Engineer: What is the target?

Analyst: It is the small ribosomal subunit protein bS6 from Candidatus Desantisbacteria, or possibly one domain of it.

Engineer: The target sequence is MLRNYECVLVLDVVATDEEKEGIIQKIKEMLIQNQGEIEKVEEWGKRALAYSIKKKNEGNYLWLALKGNPELVKDMESYLKLNERILRHLILTRKVPAKIKIQKVKPKEMSANEQR

Our 66-residue minibinder starts as SEEELEEIKREFLIMMADIGNAEDPEIEKLISDNIYEVESMDAKDIKKARKAYKKFYKEVKKLLNQ

Backbone model:
Amino acid sequence: MLRNYECVLVLDVVATDEEKEGIIQKIKEMLIQNQGEIEKVEEWGKRALAYSIKKKNEGNYLWLALKGNPELVKDMESYLKLNERILRHLILTRKVPAKIKIQKVKPKEMSANEQR
Amino acid sequence: SEEELEEIKREFLIMMADIGNAEDPEIEKLISDNIYEVESMDAKDIKKARKAYKKFYKEVKKLLNQ
């Protein structure tokens, strides 16, 4: 089953454009092999880290919208953890907000002509 | 505005990503508790989004500085 995810990558600022594209391409390959895909890539650019946890003070941020099965996403996490250019990563499932679910369940069509 | 909302959501996600590798149950819970706020943000309620981010930011500083 394909599911929707958001992924934030925080790359070391020393990572070259080639290395960045290689990371994106590797993720794409893993997803495509299993009927998933990257739907969108947004480059959020270089930013100061919210907190300096290590000796790094900056990161280069990418946001990706993904489709994939949960097991492939686990394999992707393993890759992201092993890549020394990736300082942080976050993978979230995209969910329908509870408020929207409640409104979508509400029948707007009254079906005024009920049949027995 | 939608541009303003996107920036708030982006800042929220940036901070979650910054702390998400900590392998710390308290940090994991903090992220989990706030994921709904990120997913449900609405441009029509920008004040709510800012308040949620400000609250999250304070909690993060408390965990990392204390």

Where does it sit?

Analyst: Its first helix lies across the target's strands, including Val8, Trp44, Tyr61 and Leu90, and reaches the loop carrying Ala50. Its other helices touch the edges of this site. All structures and binding effects here are computed predictions, not measurements.

Engineer: With that as the reference, what about Leu13Val? This helix 1 leucine rests against the target's Trp44 and Leu92.

Analyst: Predicted affinity decreases. The mutant has no reliable placement on the target. Valine is shorter and less suited to helices, which may explain it.

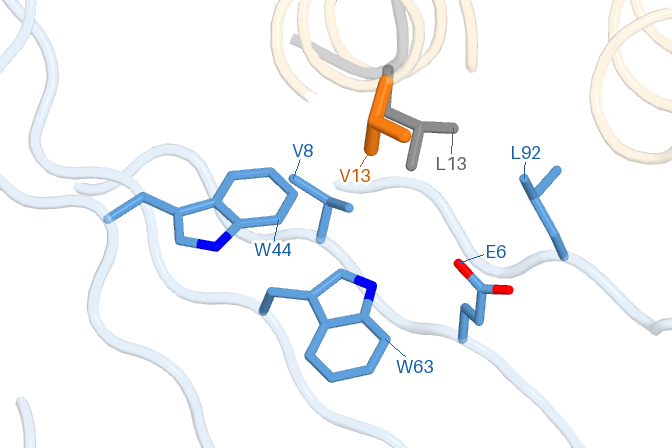
Leu13Val near the target's Trp44 and Leu92, with the old side chain gray, the new one orange and target residues blue. Only one of the repeated predictions is pictured each time, with dashes for its possible hydrogen bonds; the text counts only contacts that most of the models share.

Engineer: And Gly20Ala with Glu39Gln? Gly20, in a loop, has no consistent partner; Glu39, in helix 2, touches the target's Lys95.

Analyst: The modelled interface improves, and this becomes the reference. The binder repositions: Ala20 meets the target's Leu90 and hydrogen-bonds through its backbone to Arg88. Gln39 bonds to the target's Thr93 backbone, and the binder's Asn21 to the target's His89. These bonds probably help, but neither substitution can be credited alone.

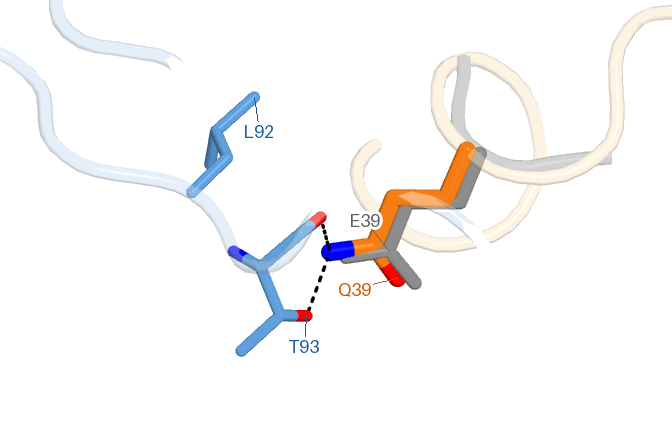
Glu39Gln beside the target's Leu92 and Thr93, with the old binder superposed on the new pose.

Engineer: Glu2Gln changes a helix 1 residue with no regular target contact. What happens?

Analyst: Predicted affinity is essentially unchanged, so the reference stays. Gln2 finds no partner either, suggesting this charge matters little.

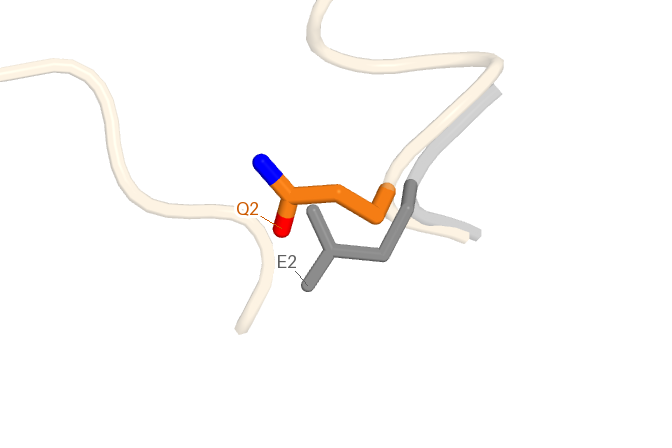
Glu2Gln, with the old binder superposed on the new pose and no target residue close enough to draw.

Engineer: What about Ala20Ser with Asp42Tyr? Ala20 engages the target's Arg88 and Leu90, while the loop residue Asp42 has no lasting contact.

Analyst: The pair is computed to be unfavorable. Ser20 bonds to the target's His89 backbone, but the binder moves and its Asn21 loses both bonds to His89, plausibly a poor trade. Tyr42 only grazes the target's Glu6 and Arg94.

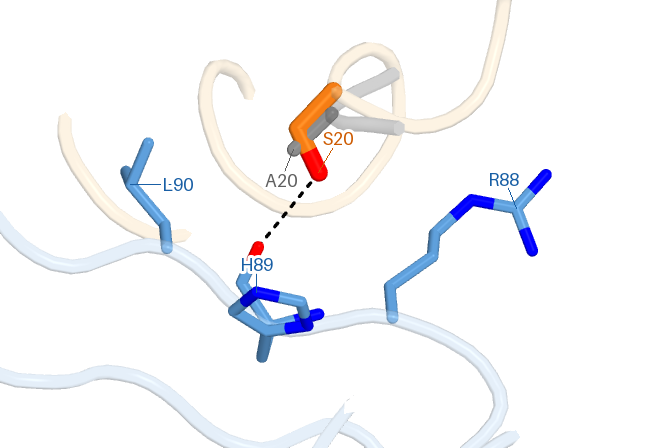
Ala20Ser near the target's Arg88, His89 and Leu90.

Engineer: And Asp18Gly with Leu64Ile? Asp18, in helix 1, hydrogen-bonds to the target's Tyr61 and Ala50 backbone. Leu64, in helix 3, touches the target's Ala50 and Tyr51.

Analyst: The modelled interface holds about level, and the reference stands. The binder shifts, Gly18 makes only faint contacts, and Ile64 retains the target's Tyr51. The contacts don't explain why losing those bonds costs so little.

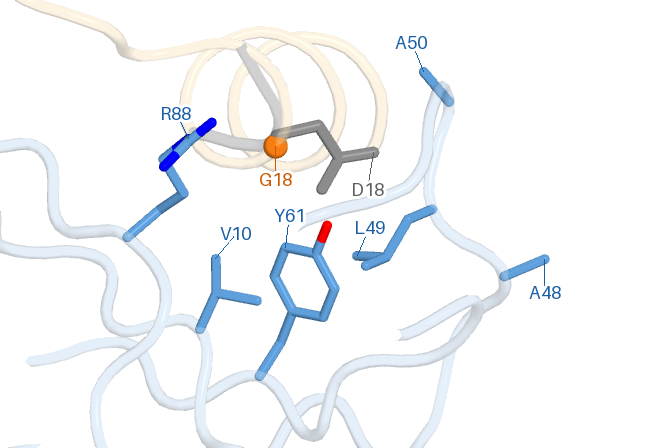
Asp18Gly near the target's Leu49, Ala50 and Tyr61.

Engineer: How about Arg10Phe with Ala17Phe, both in helix 1? They touch the target's Trp44 and Val8, respectively.

Analyst: Predicted affinity decreases sharply, and no dependable binding arrangement emerges. Either ring could be responsible.

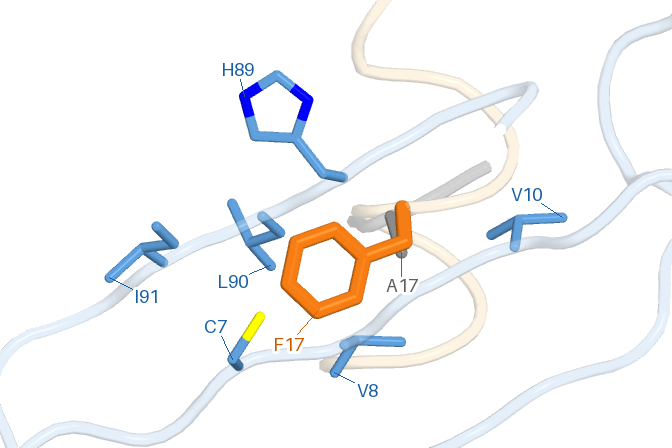
Ala17Phe near the target's Val8, Val10 and Leu90, with the mutant superposed on the earlier pose.

Engineer: Then Arg10Phe alone, replacing the arginine against the target's Trp44?

Analyst: The modelled interface deteriorates greatly. Phe10 touches the target's Trp44 and Arg47, while the binder's Asp18 loses packing against the target's Tyr61. Arginine's flexible, charged side chain may suit the indole ring better, though the contacts don't explain so large a loss.

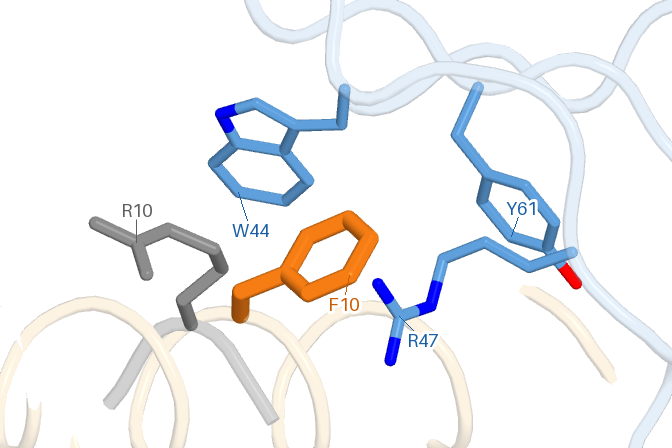
Arg10Phe beside the target's Trp44, Arg47 and Tyr61.

Engineer: What does Ala17Ile do, where alanine meets the target's Val8?

Analyst: It is computed to be strongly unfavorable. Ile17 reaches more of the target, including Val10, Tyr61 and Leu90, but the binder is displaced and its Asn21 loses the bond to the target's His89 backbone. The extra bulk probably wedges the helix out of position.

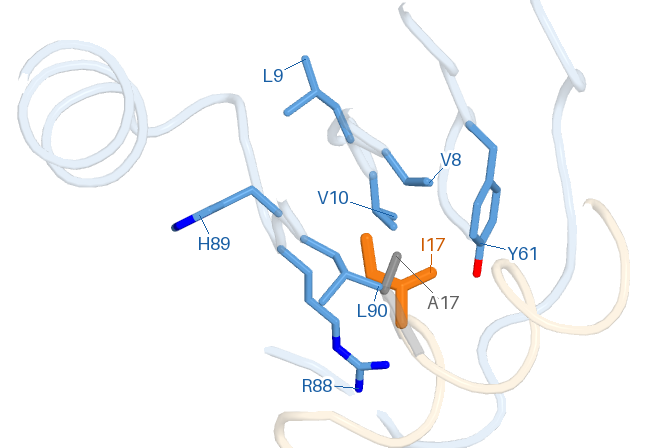
Ala17Ile among the target's Val8, Val10, Tyr61 and Leu90.

Engineer: And Val38Trp? This helix 2 valine just brushes the target's Leu92.

Analyst: Predicted affinity decreases. Trp38 lies against the target's Glu6 and Leu92, but the binder's Leu13 and Asp18 lose the target's Trp44 and Leu49, respectively. The ring may disturb how helix 1 sits.

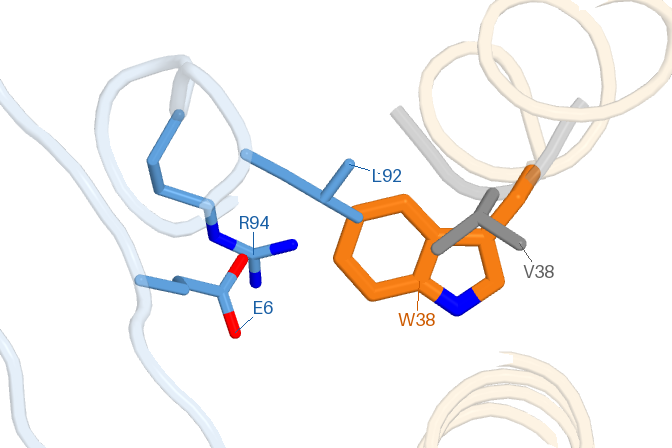
Val38Trp near the target's Glu6, Leu92 and Arg94.

Engineer: What about Met16Tyr with Asn21His? Met16, in helix 1, touches the target's Leu90; Asn21, in the loop, hydrogen-bonds to the target's His89.

Analyst: The modelled interface deteriorates. In a changed orientation, Tyr16 only skims the target's Leu90, and His21 touches Arg88 and His89 without those bonds. The binder's Ala20 also loses its backbone bond. Weaker loop anchoring is a likely cause, though either substitution could contribute.

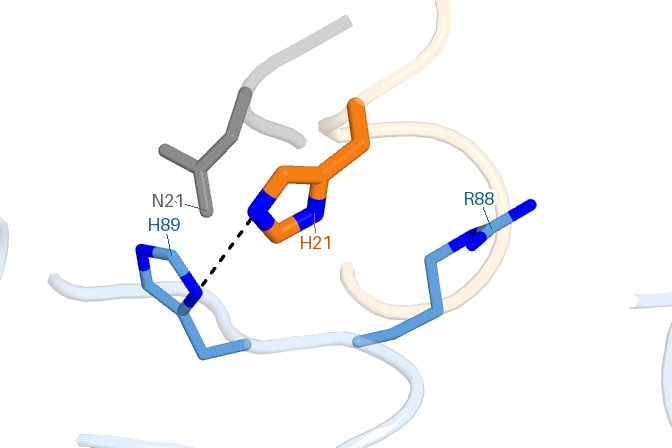
Asn21His beside the target's Arg88 and His89, with the old binder superposed on the new pose.

Engineer: And Gln39Gly, where glutamine bonds to the target's Thr93 backbone?

Analyst: That is computed to be unfavorable. Gly39 loses the bond and only grazes the target's Arg94 and Lys95. Glycine may also loosen helix 2.

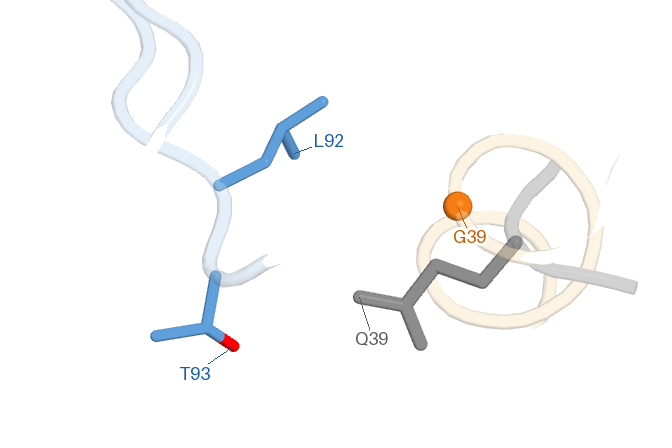
Gln39Gly near the target's Leu92 and Thr93.

Engineer: What about Ala17Phe alone, at the contact with the target's Val8?

Analyst: Predicted affinity decreases steeply, and the mutant has no credible docked position. Together with the isoleucine result, this suggests room for only a small side chain.

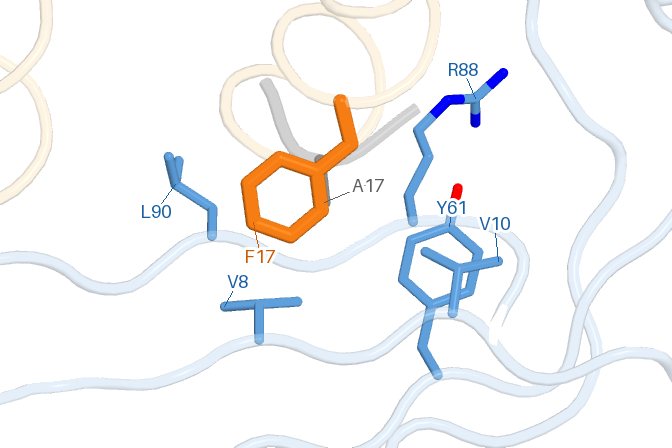
Ala17Phe near the target's Val8, Tyr61 and Leu90.

Engineer: How does Lys9Arg fare? This helix 1 lysine forms a salt bridge with the target's Glu6.

Analyst: The modelled interface improves, making this the reference. Arg9 keeps the bridge, and its broad guanidinium group may meet the carboxylate with better geometry.

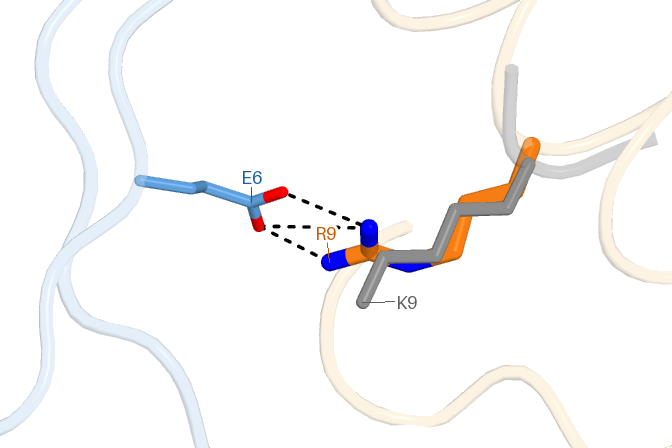
Lys9Arg beside the target's Glu6.

Engineer: And Ile27Leu, at a helix 2 position with no persistent target contact?

Analyst: Predicted affinity increases greatly, and this mutant becomes the reference. Leu27 has no steady partner on the target either. However, the binder's Asp18 regains the target's Leu49 and adds a backbone bond to Arg88, while the binder's Leu64 regains the target's Ala50. The effect looks indirect, perhaps through better packing between the binder's helices.

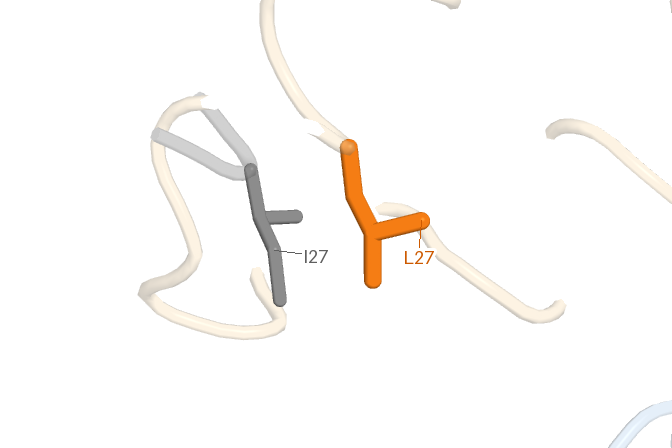
Ile27Leu, with no target residue close enough to draw.

Engineer: What about Asp18Leu with Ile19Gly? Asp18 bonds to the target's Ala50, Tyr61 and Arg88; Ile19, also in helix 1, brushes the target's Tyr51 and Arg88.

Analyst: The modelled interface deteriorates severely. Leu18 lies along the target's Leu49, Ala50 and Tyr51, with backbone bonds to Tyr51 and Arg88 but no bonds to Ala50 or Tyr61. Gly19 hardly reaches the target. Since the earlier mutant with Gly18 held level, lost bonds alone seem insufficient; leucine's bulk or a glycine-weakened helix may contribute.

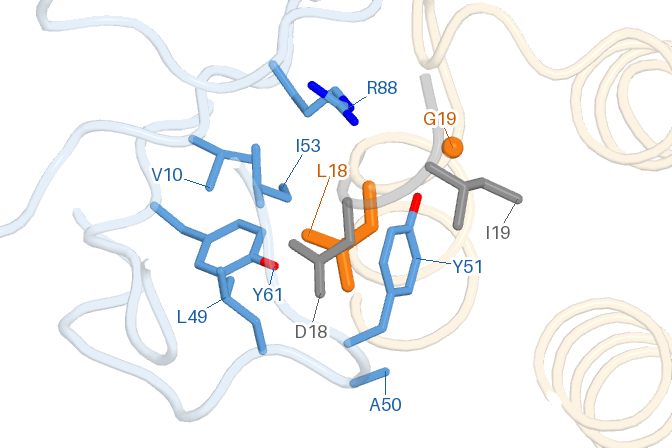
Asp18Leu and Ile19Gly near the target's Ala50, Tyr51, Tyr61 and Arg88.

Engineer: And Asp18Tyr with Tyr36Leu? Asp18 has those same bonds, while Tyr36, in helix 2, grazes the target's Lys106.

Analyst: This pair is computed to be unfavorable. Tyr18 extends to the target's Ile53 and bonds to the Tyr51 backbone; Leu36 skims the target's Lys95. The binder resettles with its Arg10 near the target's Arg47, and repulsion between them may be part of the cost.

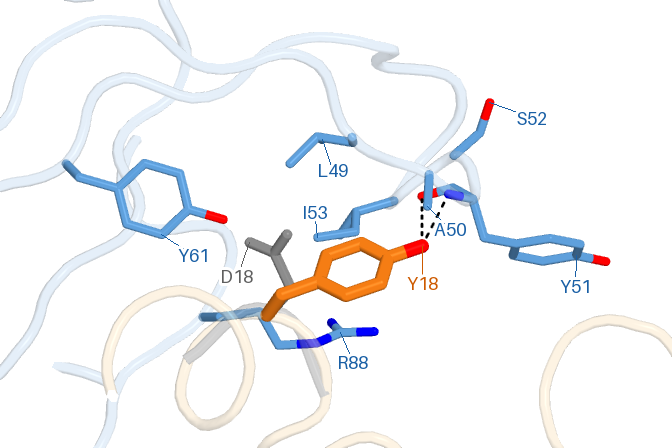
Asp18Tyr near the target's Leu49, Ala50, Tyr51 and Ile53.

Engineer: How about Leu13Asn with Leu64Ala? Leu13 touches the target's Trp44, and Leu64 the target's Ala50 and Tyr51.

Analyst: Predicted affinity decreases substantially. Asn13 touches the target's Val8 and Trp44 and bonds to Glu6, while Ala64 keeps only the target's Tyr51. The binder's Arg9 also nears the like-charged Arg94 of the target. A polar amide probably suits this hydrophobic patch poorly, but the two effects aren't separated.

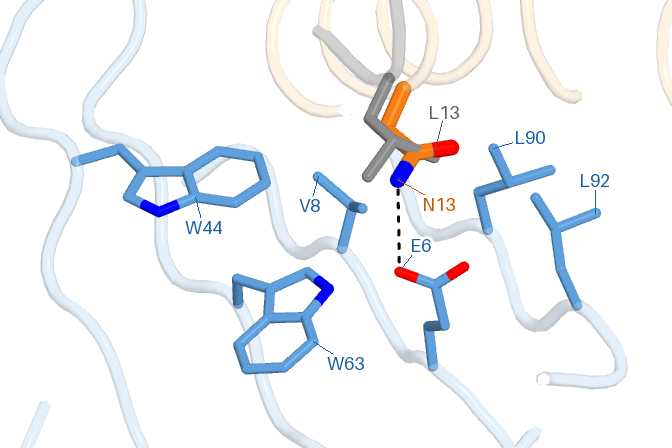
Leu13Asn near the target's Glu6, Val8 and Trp44.

Engineer: And Leu13Trp, at that same contact with the target's Trp44?

Analyst: It is computed to be highly unfavorable. Trp13 spreads over the target's Glu6, Val8, Trp44, Leu90 and Leu92, yet the binder's Asn21 and Gln39 lose bonds to the target's His89 and Thr93 side chains. With valine also faring poorly, leucine's size and shape seem to matter.

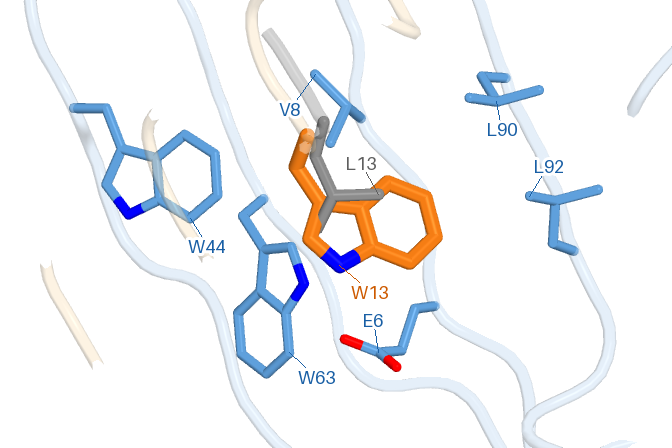
Leu13Trp among the target's Val8, Trp44, Leu90 and Leu92.

Engineer: Which design is best overall?

Analyst: The one carrying Lys9Arg, Gly20Ala, Ile27Leu and Glu39Gln. Its modelled interface is confidently predicted and improves greatly on the start. Its sequence is SEEELEEIRREFLIMMADIANAEDPELEKLISDNIYEVQSMDAKDIKKARKAYKKFYKEVKKLLNQ

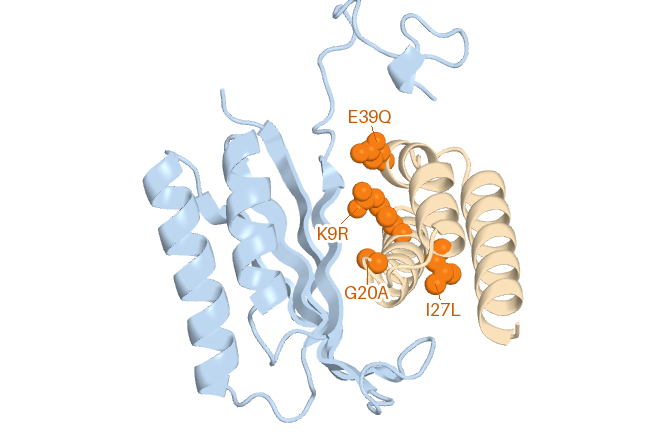
The final complex, with the target pale blue, the binder pale orange and side chains that differ from the start as orange spheres.

Engineer: So what does this target want from a binder?

Analyst: The predictions favor a closely fitted first helix: Arg9 paired with the target's Glu6, Arg10 and Leu13 against the target's Trp44, and a small Ala17 over the target's Val8 and Leu90. The binder's Glu11 and Ile14 also contact the target, at Arg47, but were never varied.

Around that helix, they favor Ala20 and Asn21 bonding to the target's Arg88 and His89, Gln39 bonding to the target's Thr93, and leucine at binder position 27, away from the interface. Asp18 and Leu64 hold the target's Ala50 loop, although a mutant with glycine and isoleucine there fares about as well.

They disfavor phenylalanine at binder position 10, valine or tryptophan at 13, bulk at 17, tryptophan at 38 and glycine at 39. Larger side chains that add contacts here repeatedly lower predicted affinity, probably by unsettling the fit elsewhere.